Side-chain changes in an antibody Fv against a DUF1844 protein

The target is a bacterial DUF1844 domain-containing protein.

Target sequence: MDEKSAGGIDFYTFVLSLASSAFVHLGDAPHPDTGLPGKPDLALAHQTIDILAMLREKTKGNLTAEEEQFIDHLLTDLRLRYVSRQGGKPE

Starting Fv: VH: EVQLVESGGGLVQPGGSLRLSCAASGFGFSFLRMNWVRQAPGKGLEWVSWIIGYPSKIYYADSVKGRFTISRDNAKNSLSLQMNSLRDEDTAVYYCARLPDRILPGFELVWGQGTTVTVSS VL: DIQMTQSPSSVSASVGDRVTITCRASQGIGKDLAWYQQKPGKAPKFLIYAANKLQSGVPSRFSGSGSGTDFTLTISSLQPEDFATYYCLQYYSDSYTFGGGTKVEIK

Computed backbone of the complex, before any changes:
């Protein structure tokens, strides 16, 4: 598909689009609209990660095994990046 | 920061096999589209294959389809390229790379340093 | 496969020159185009993604433009470190394709 054409969005594309916002707020990805380096905003990063965690919980029992692995691995990565940006270490 | 290191290159006869490996360091490897790219001596860049773990999907260039198999081990953060039925035209430096894609075009873009495969009688 | 035609294949230029490299896709690819720099014996280096967005750390003398089928990389004032080969890459389709490269050489 070309750029955001109308039609169906799938679970992976939707979850990755939310995660891209978290990466931008962490300062790990450029803004999709401007292409400029993101200025970190850890409060918004945390909020976006919480939205993804809520989505994971609300979809419990309705995901394929592959979809579960995907969102769980993504959340793990985002949470580790978040903690690293606070200057702390997990464990 | 993501870092990629290729290994497994060498000299092999036509019809032979080699397995290339790419060790990645950094988080997020499992959900990224990862690529192999090659460059024959004195020639330009040629895309070979990509793999994404979620959803599990693989794509090959026509020139290698049926002979090469890309795979990944997310637990070891490694990418592999099994190359069978090698031909003289497969002689190249092989890079693993994180290239742009439509969903994450600017995220974690990195090239490895390359490993050399020589297919020669 | 989407063919990427790069021109010129080489250009001879002096420090300070404006250099323009073009890349043409055999079908529309929106803005799903990247530019790479490569020096002999080295891995390619990221310059531009999404046709016109500079990768962090890339000097502002590099710029990209275009959409659809016709794309341009411009170096506004060539520096000694810019003598290299430049490649475009389309990532619109599942089968990625590089252009043939443009070698920028000292005049």
């Amino acid at each position: 598909m070309d750029e955001k054409s109308a039609g169906g969005i799938d679970f992976y594309t939707f979850v990755l689009s939310l995660a891209s916002s978290a990466f931008v707020h962490l300062g790990d990805a450029p803004h999709p609209d401007t292409g400029l380096p993101g200025k970190p905003d850890l409060a918004l990063a945390h909020q976006t990660i919480d939205i993804l965690a809520m989505l994971r919980e609300k979809t419990k029992g309705n995901l394929t095994a592959e979809e579960e692995q995907f969102i769980d691995h993504l959340l793990t990565d985002l949470r580790l990046r978040y903690v690293s940006r606070q200057g702390g270490k997990p464990e | 920061e993501v870092q990629l290191v290729e290994s497994g290159g060498g000299l092999v006869q036509p019809g032979g096999s080699l397995r290339l490996s790419c060790a990645a360091s950094g988080f997020g490897f499992s959900f990224l589209r990862m690529n192999w790219v090659r460059q024959a001596p004195g020639k330009g860049l040629e895309w070979v294959s990509w793999i994404i773990g979620y959803p599990s999907k693989i794509y090959y260039a026509d020139s290698v389809k049926g002979r090469f198999t890309i795979s990944r081990d997310n637990a070891k953060n490694s990418l592999s390229l099994q190359m069978n039925s090698l031909r003289d035209e497969d002689t190249a430096v092989y890079y693993c790379a994180r290239l742009p894609d439509r969903i994450l075009p600017g995220f974690e873009l990195v090239w490895g340093q390359g490993t050399t495969v020589t297919v020669s009688s | 496969d989407i063919q990427m035609t790069q021109s010129p294949s080489s250009v001879s230029a002096s420090v300070g020159d404006r250099v323009t490299i073009t890349c043409r896709a055999s079908q529309g690819i929106g803005k799903d185009l990247a530019w790479y720099q490569q020096k002999p014996g080295k891995a390619p280096k990221f310059l531009i993604y999404a046709a016109n967005k500079l990768q962090s750390g890339v000097p502002s003398r590099f710029s990209g433009s275009g959409s659809g089928t016709d794309f341009t990389l411009t170096i506004s004032s060539l520096q000694p470190e810019d003598f290299a080969t430049y490649y475009c890459l389309q990532y619109y389709s599942d089968s990625y394709t590089f252009g043939g490269g443009t070698k920028v050489e000292i005049k």

All structures and effects described here come from computation, not from experiment.

The first variant changes H:Arg102 to Ala and H:Pro105 to Gln (H: and L: mark the antibody's heavy and light chains, target residues have no prefix, and each chain is numbered sequentially). Neither CDR-H3 residue holds a steady target contact. Predicted binding is unchanged. The replacements make no lasting contact either, and the starting Fv remains the template, which is replaced only when a variant improves on it.

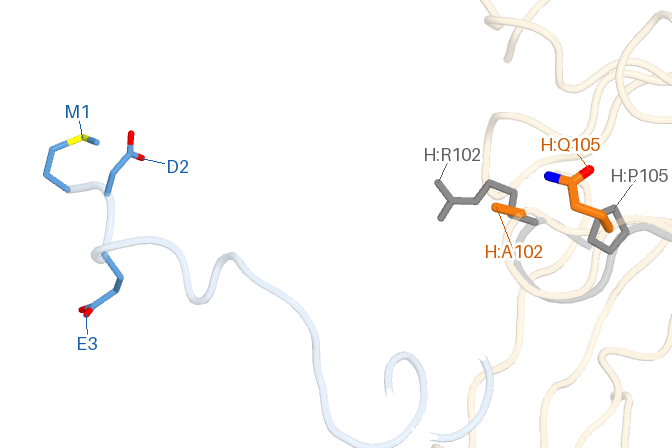
H:Arg102 to Ala and H:Pro105 to Gln near Met1, Asp2 and Glu3, with old side chains gray, new ones orange and target residues blue. Dashes in these pictures mark polar contacts in a single prediction; the discussion ignores those that don't recur across predictions.

The next variant combines H:Phe27 to Asp, H:Arg102 to Asp and L:Tyr49 to Met. H:Phe27 in CDR-H1 lies against Asp77 and Leu80, while the framework residue L:Tyr49 rests on Pro30 and hydrogen-bonds to the Gly35 backbone. The combination is predicted to weaken binding. No reliable complex emerges, though a carboxylate beside Asp77 would plausibly be repelled.

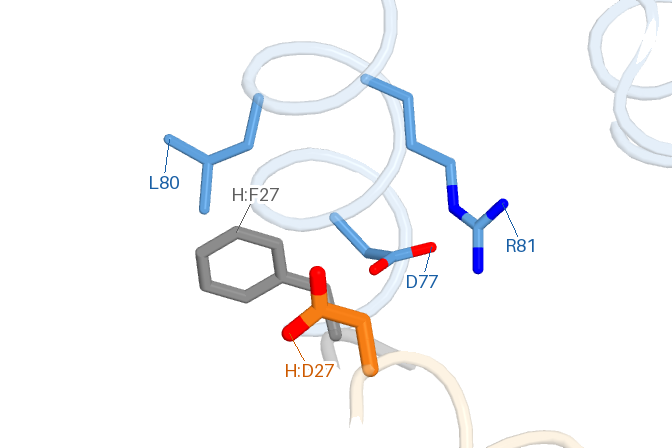
H:Phe27 to Asp beside Asp77, Leu80 and Arg81.

L:Leu54, which grazes Gly35 from CDR-L2, is changed to Phe, and the noncontacting L:Tyr92 in CDR-L3 to Ala. These changes are predicted to be harmless. L:Phe54 only brushes Thr34 and Gly35, and L:Ala92 stays clear, so both sites appear peripheral.

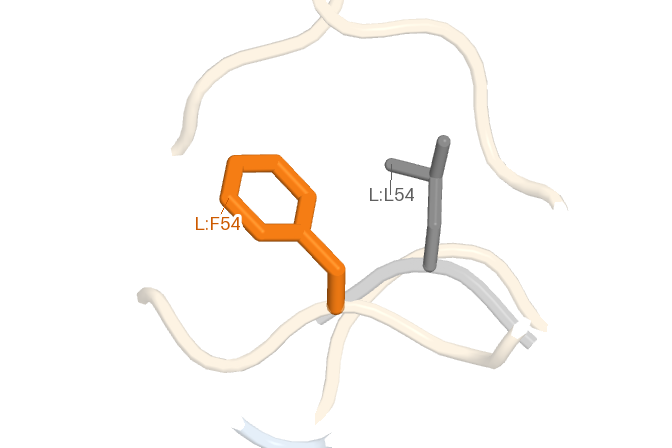
L:Leu54 to Phe, with no target residue near enough to show.

Another variant changes H:Arg102 to Gly, L:Lys31 to Asp and L:Lys53 to Ile. Of these, only L:Lys53 in CDR-L2 meets the target, at Gly35. Predicted binding stays about level. L:Ile53 reaches Thr34 as well, but lost H:Phe27 packing and a lost L:Tyr49 hydrogen bond may offset this.

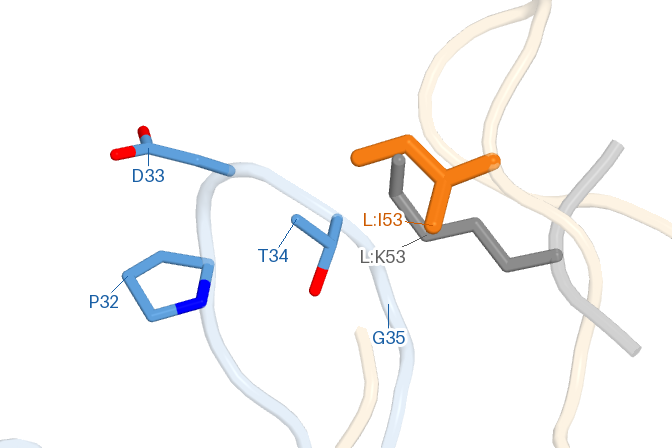
L:Lys53 to Ile beside Pro32 through Gly35.

H:Pro55 to Ala in CDR-H2 and H:Leu104 to Asp in CDR-H3 replace residues that sit against Tyr12 and Leu16, respectively. Predicted binding is reduced. The antibody cannot be placed with confidence, but burying a charge against hydrophobic Leu16 is a likely cost.

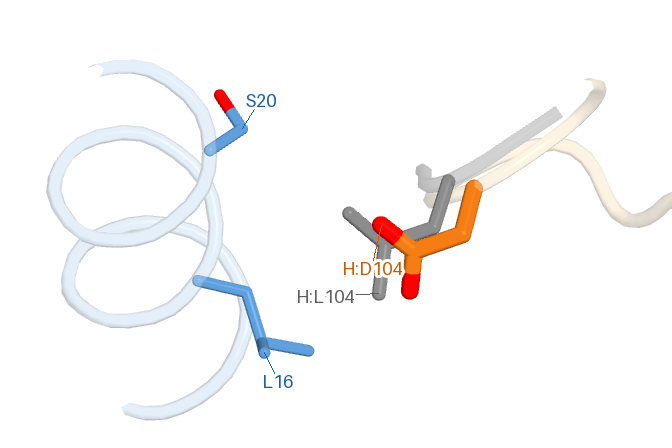
H:Leu104 to Asp near Leu16 and Ser20, overlaid on the template's pose.

H:Leu104 to Tyr is then paired with H:Phe107 to Met. The leucine contacts Leu16, and the phenylalanine covers Phe23, Asp28 and Ala29. The pair is predicted to diminish binding, and its contacts are uncertain. Tyrosine may be too bulky, or methionine may match this surface less well than phenylalanine.

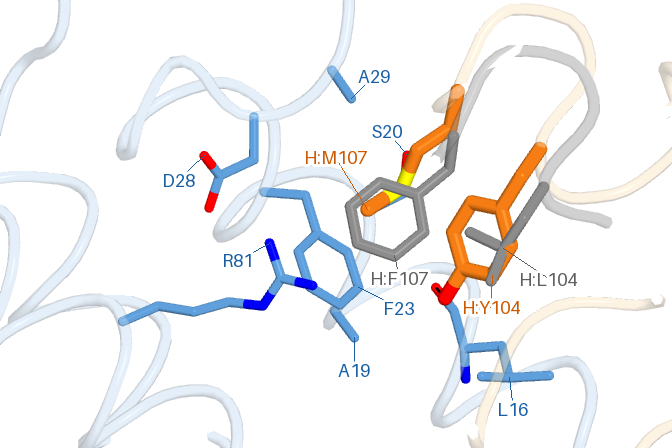
H:Leu104 to Tyr and H:Phe107 to Met near Leu16, Phe23, Asp28 and Ala29.

H:Ser30, in marginal contact with His73, becomes Gly, while the unengaged H:Arg102 becomes Glu. The predicted effect is neutral. Neither new residue settles against the target, which probably explains why even a charge reversal is tolerated.

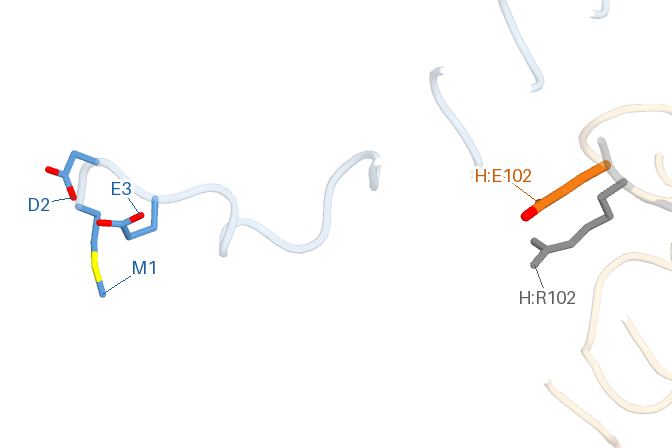
H:Arg102 to Glu near Met1, Asp2 and Glu3.

A further variant carries H:Phe27 to Tyr, H:Phe31 to Met and H:Gly106 to Asp. H:Phe31 in CDR-H1 nestles among Leu16, Phe23, Phe70, Leu74 and Asp77 on the target's helices, H:Phe27 lies on Asp77 and Leu80, and H:Gly106 skims Pro30. Binding is predicted to weaken. There is no dependable structure to inspect, but flexible methionine may fill the largely hydrophobic pocket less well than a ring.

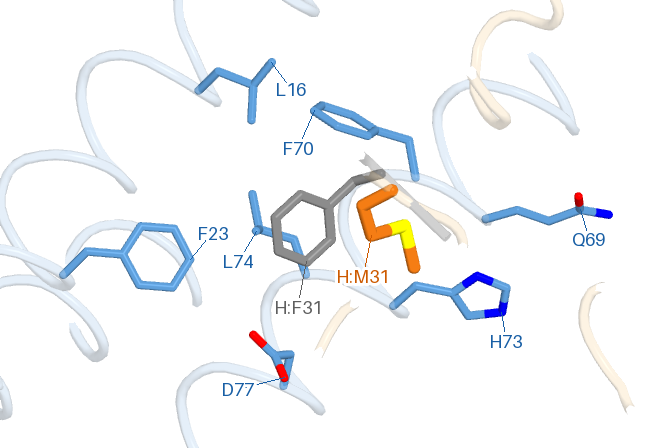
H:Phe31 to Met among Leu16, Phe23, Phe70, Leu74 and Asp77, overlaid on the template's pose.

Next come H:Gly106 to Tyr and H:Glu108 to Asp, both in CDR-H3. The glycine lies just within reach of Pro30, and the glutamate forms a salt bridge with Arg81. Together the changes are predicted to be harmful, leaving no well-defined binding mode. The ring may crowd the target loop, and the shorter acid may fall short of Arg81.

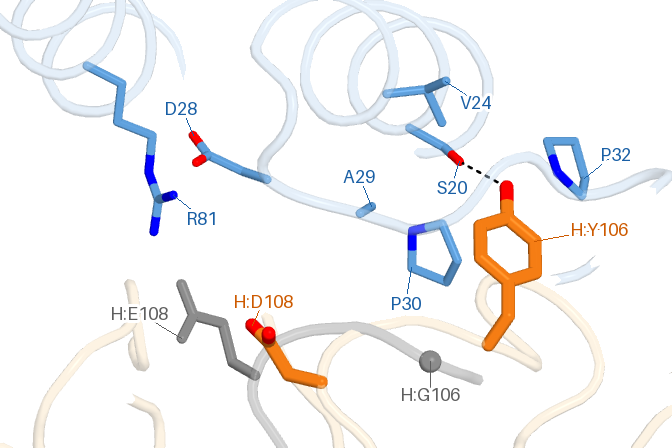
H:Gly106 to Tyr and H:Glu108 to Asp near Asp28, Pro30 and Arg81.

H:Tyr54 to Met is combined with L:Lys53 to Arg. The CDR-H2 tyrosine contacts Tyr12, Glu66, Gln69 and Phe70 and hydrogen-bonds to His73, while the lysine rests on Gly35. Predicted binding is improved, and this variant becomes the template. H:Met54 lies against Glu67 and Phe70, and L:Arg53 hydrogen-bonds to the backbone of Asp33 and Thr34. Tyr12 loses its contact with H:Pro55 but gains one with H:Ile52 and a hydrogen bond to the H:Phe31 backbone. Arginine's several donors probably suit the loop carbonyls, although either change could be responsible.

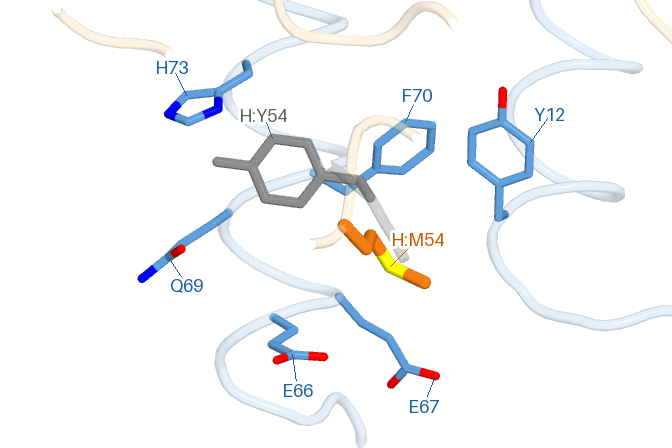
H:Tyr54 to Met near Tyr12, Glu67, Phe70 and His73.

On this template, H:Lys57 and H:Phe107 are both changed to Val. The lysine forms a salt bridge with Asp10, and the phenylalanine still covers Phe23, Asp28 and Ala29. Predicted binding is reduced, and the pose is unresolved. Valine cannot keep the ion pair and is probably too small to stand in for the ring.

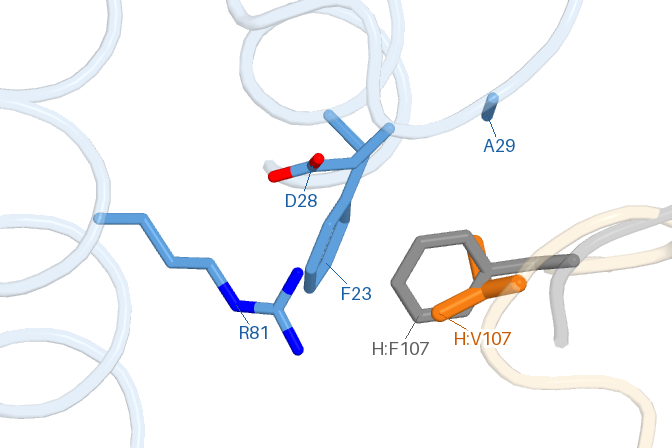
H:Phe107 to Val near Phe23, Asp28 and Ala29.

H:Ile52, which leans on Tyr12, becomes Ser, and H:Pro55, now grazing Glu66, becomes Lys. The pair leaves predicted binding essentially unchanged. Serine still meets Tyr12, and lysine only brushes Glu66, so the added charge seems to find no firm partner.

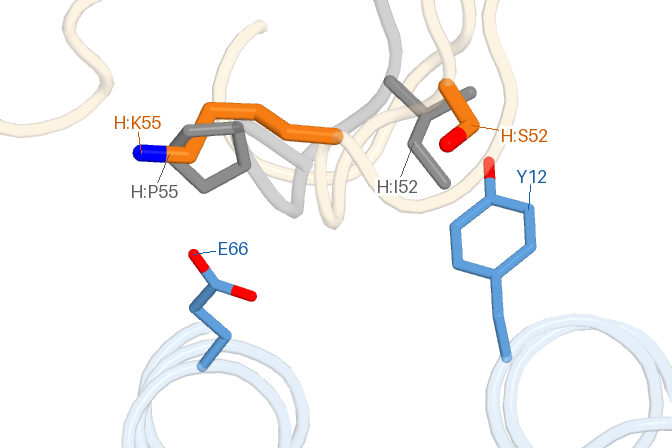
H:Ile52 to Ser and H:Pro55 to Lys beside Tyr12 and Glu66.

The following variant joins H:Phe31 to Leu, H:Ser56 to Asn and H:Gly106 to Phe. H:Phe31 occupies its helical pocket, the serine hydrogen-bonds to Glu66, and the glycine passes close to Pro30. These changes are predicted to diminish binding sharply. Without a credible pose the cause is uncertain, but leucine may underfill the pocket, and H:106 may have no room for a side chain.

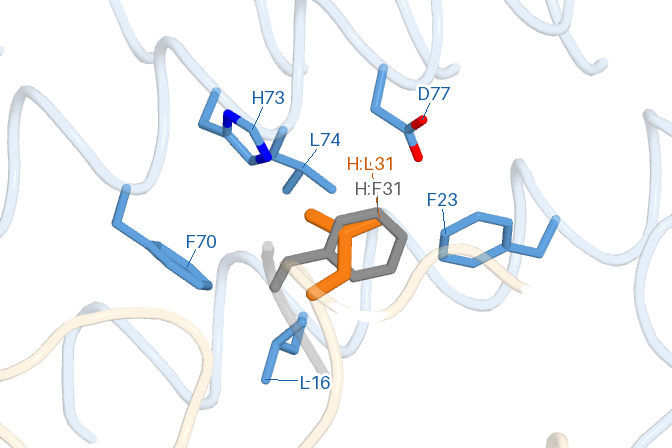
H:Phe31 to Leu among Leu16, Phe23, Phe70, Leu74 and Asp77.

H:Phe31 to Tyr is tried with H:Pro55 to Gly, replacing the same pocket residue and the proline at the edge of Glu66. The changes are predicted to strengthen binding, and both enter the template. H:Tyr31 gives up Leu16, keeps the other pocket contacts and adds a hydrogen bond to Asp77, while H:Gly55 makes no lasting contact. A ring with a polar tip seems suited to a hydrophobic pocket with an acidic rim, though glycine's flexibility may also contribute.

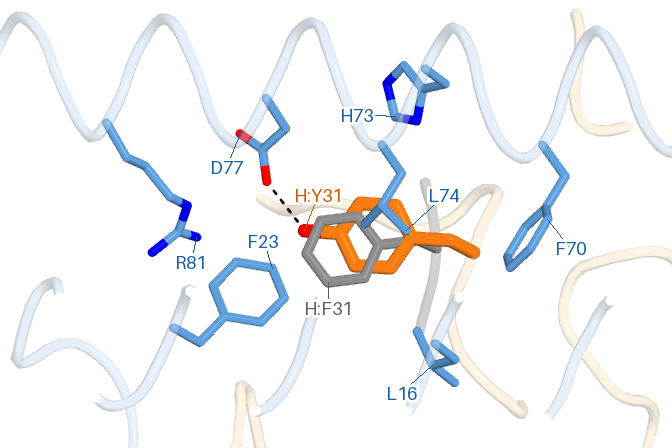
H:Phe31 to Tyr among Leu16, Phe23, Phe70, Leu74 and Asp77.

H:Met54 to Tyr then accompanies H:Phe107 to Trp. The methionine now contacts Tyr12, Glu67 and Phe70, and the phenylalanine remains on Phe23, Asp28 and Ala29. Predicted binding is greatly reduced, and no contacts can be assigned reliably. Since the starting Fv accommodates H:Tyr54, the oversized tryptophan is the likelier cause, though the reversion may add to the loss.

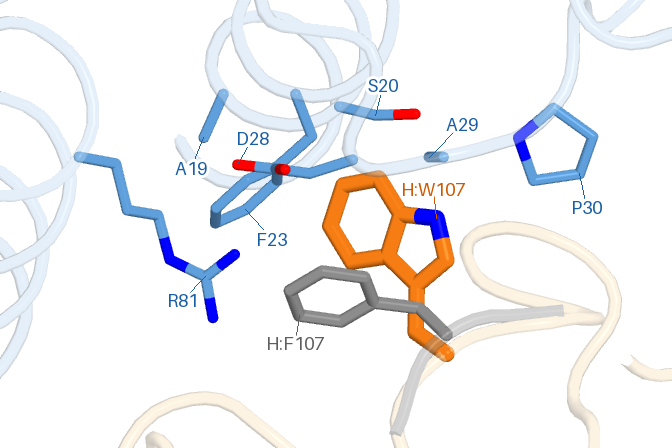
H:Phe107 to Trp near Phe23, Asp28 and Ala29, overlaid on the template's pose.

Another variant changes H:Ile52 to Arg, H:Arg102 to Ala and L:Asp94 to Asn. The isoleucine contacts Tyr12, H:Arg102 now lies against the like-charged Lys4, and L:Asp94 in CDR-L3 has no steady partner. The combination is predicted to boost binding and becomes the template. H:Arg52 keeps the Tyr12 contact and forms salt bridges with Glu3 and Asp10, and H:Arg33 also pairs with Glu3. H:Ala102 touches Lys4, while L:Asn94 just reaches Met1 and Asp2. The gain probably comes from moving positive charge away from Lys4 and toward the acids.

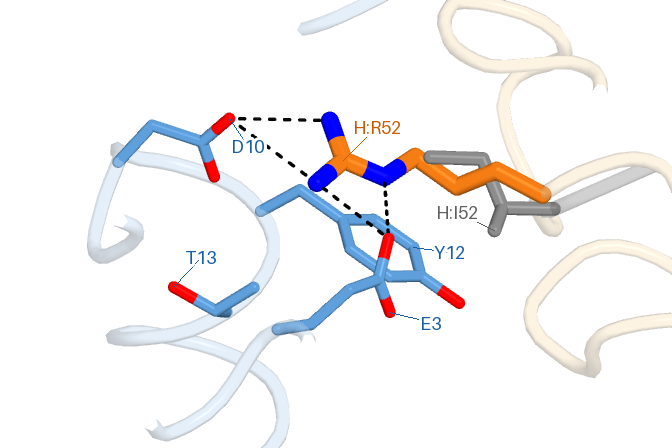
H:Ile52 to Arg near Glu3, Asp10, Tyr12 and Thr13.

This variant is the best overall. Its predicted binding is greatly improved over the starting Fv, although confidence in its modelled interface is only moderate.

Final Fv: VH: EVQLVESGGGLVQPGGSLRLSCAASGFGFSYLRMNWVRQAPGKGLEWVSWIRGMGSKIYYADSVKGRFTISRDNAKNSLSLQMNSLRDEDTAVYYCARLPDAILPGFELVWGQGTTVTVSS VL: DIQMTQSPSSVSASVGDRVTITCRASQGIGKDLAWYQQKPGKAPKFLIYAANRLQSGVPSRFSGSGSGTDFTLTISSLQPEDFATYYCLQYYSNSYTFGGGTKVEIK

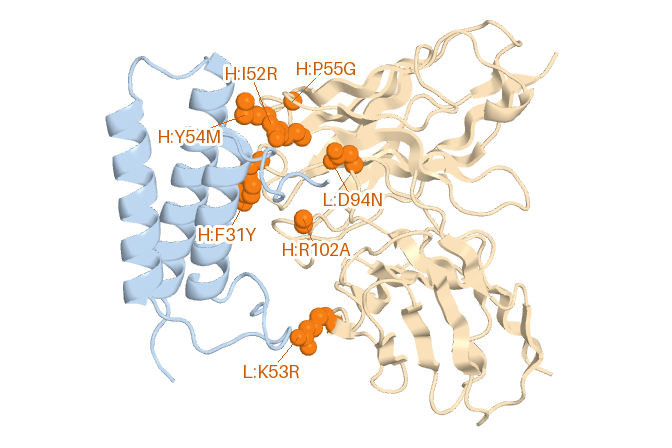
The final complex, with the target pale blue, the Fv pale orange and side chains that differ from the start as orange spheres.

The predictions favor a closely fitted hydrophobic center: tyrosine at H:31 to fill the helical pocket and bond to Asp77, aliphatic H:Ile103 and H:Leu104 on Leu16, H:Phe107 on Phe23 and H:Met54 on Phe70. Around it, they favor arginines at H:33 and H:52 for the acidic N-terminal region, glutamate at H:108 for Arg81, and arginine at L:53 for the backbone of Asp33 and Thr34. A small neutral residue suits H:102 beside Lys4.

Because the changes come in groups, the warnings are tentative. The predictions disfavor nonaromatic residues at H:31, an acid at H:27, charge or extra bulk at H:104, a shorter acid at H:108, and replacement of H:Gly106 or H:Phe107.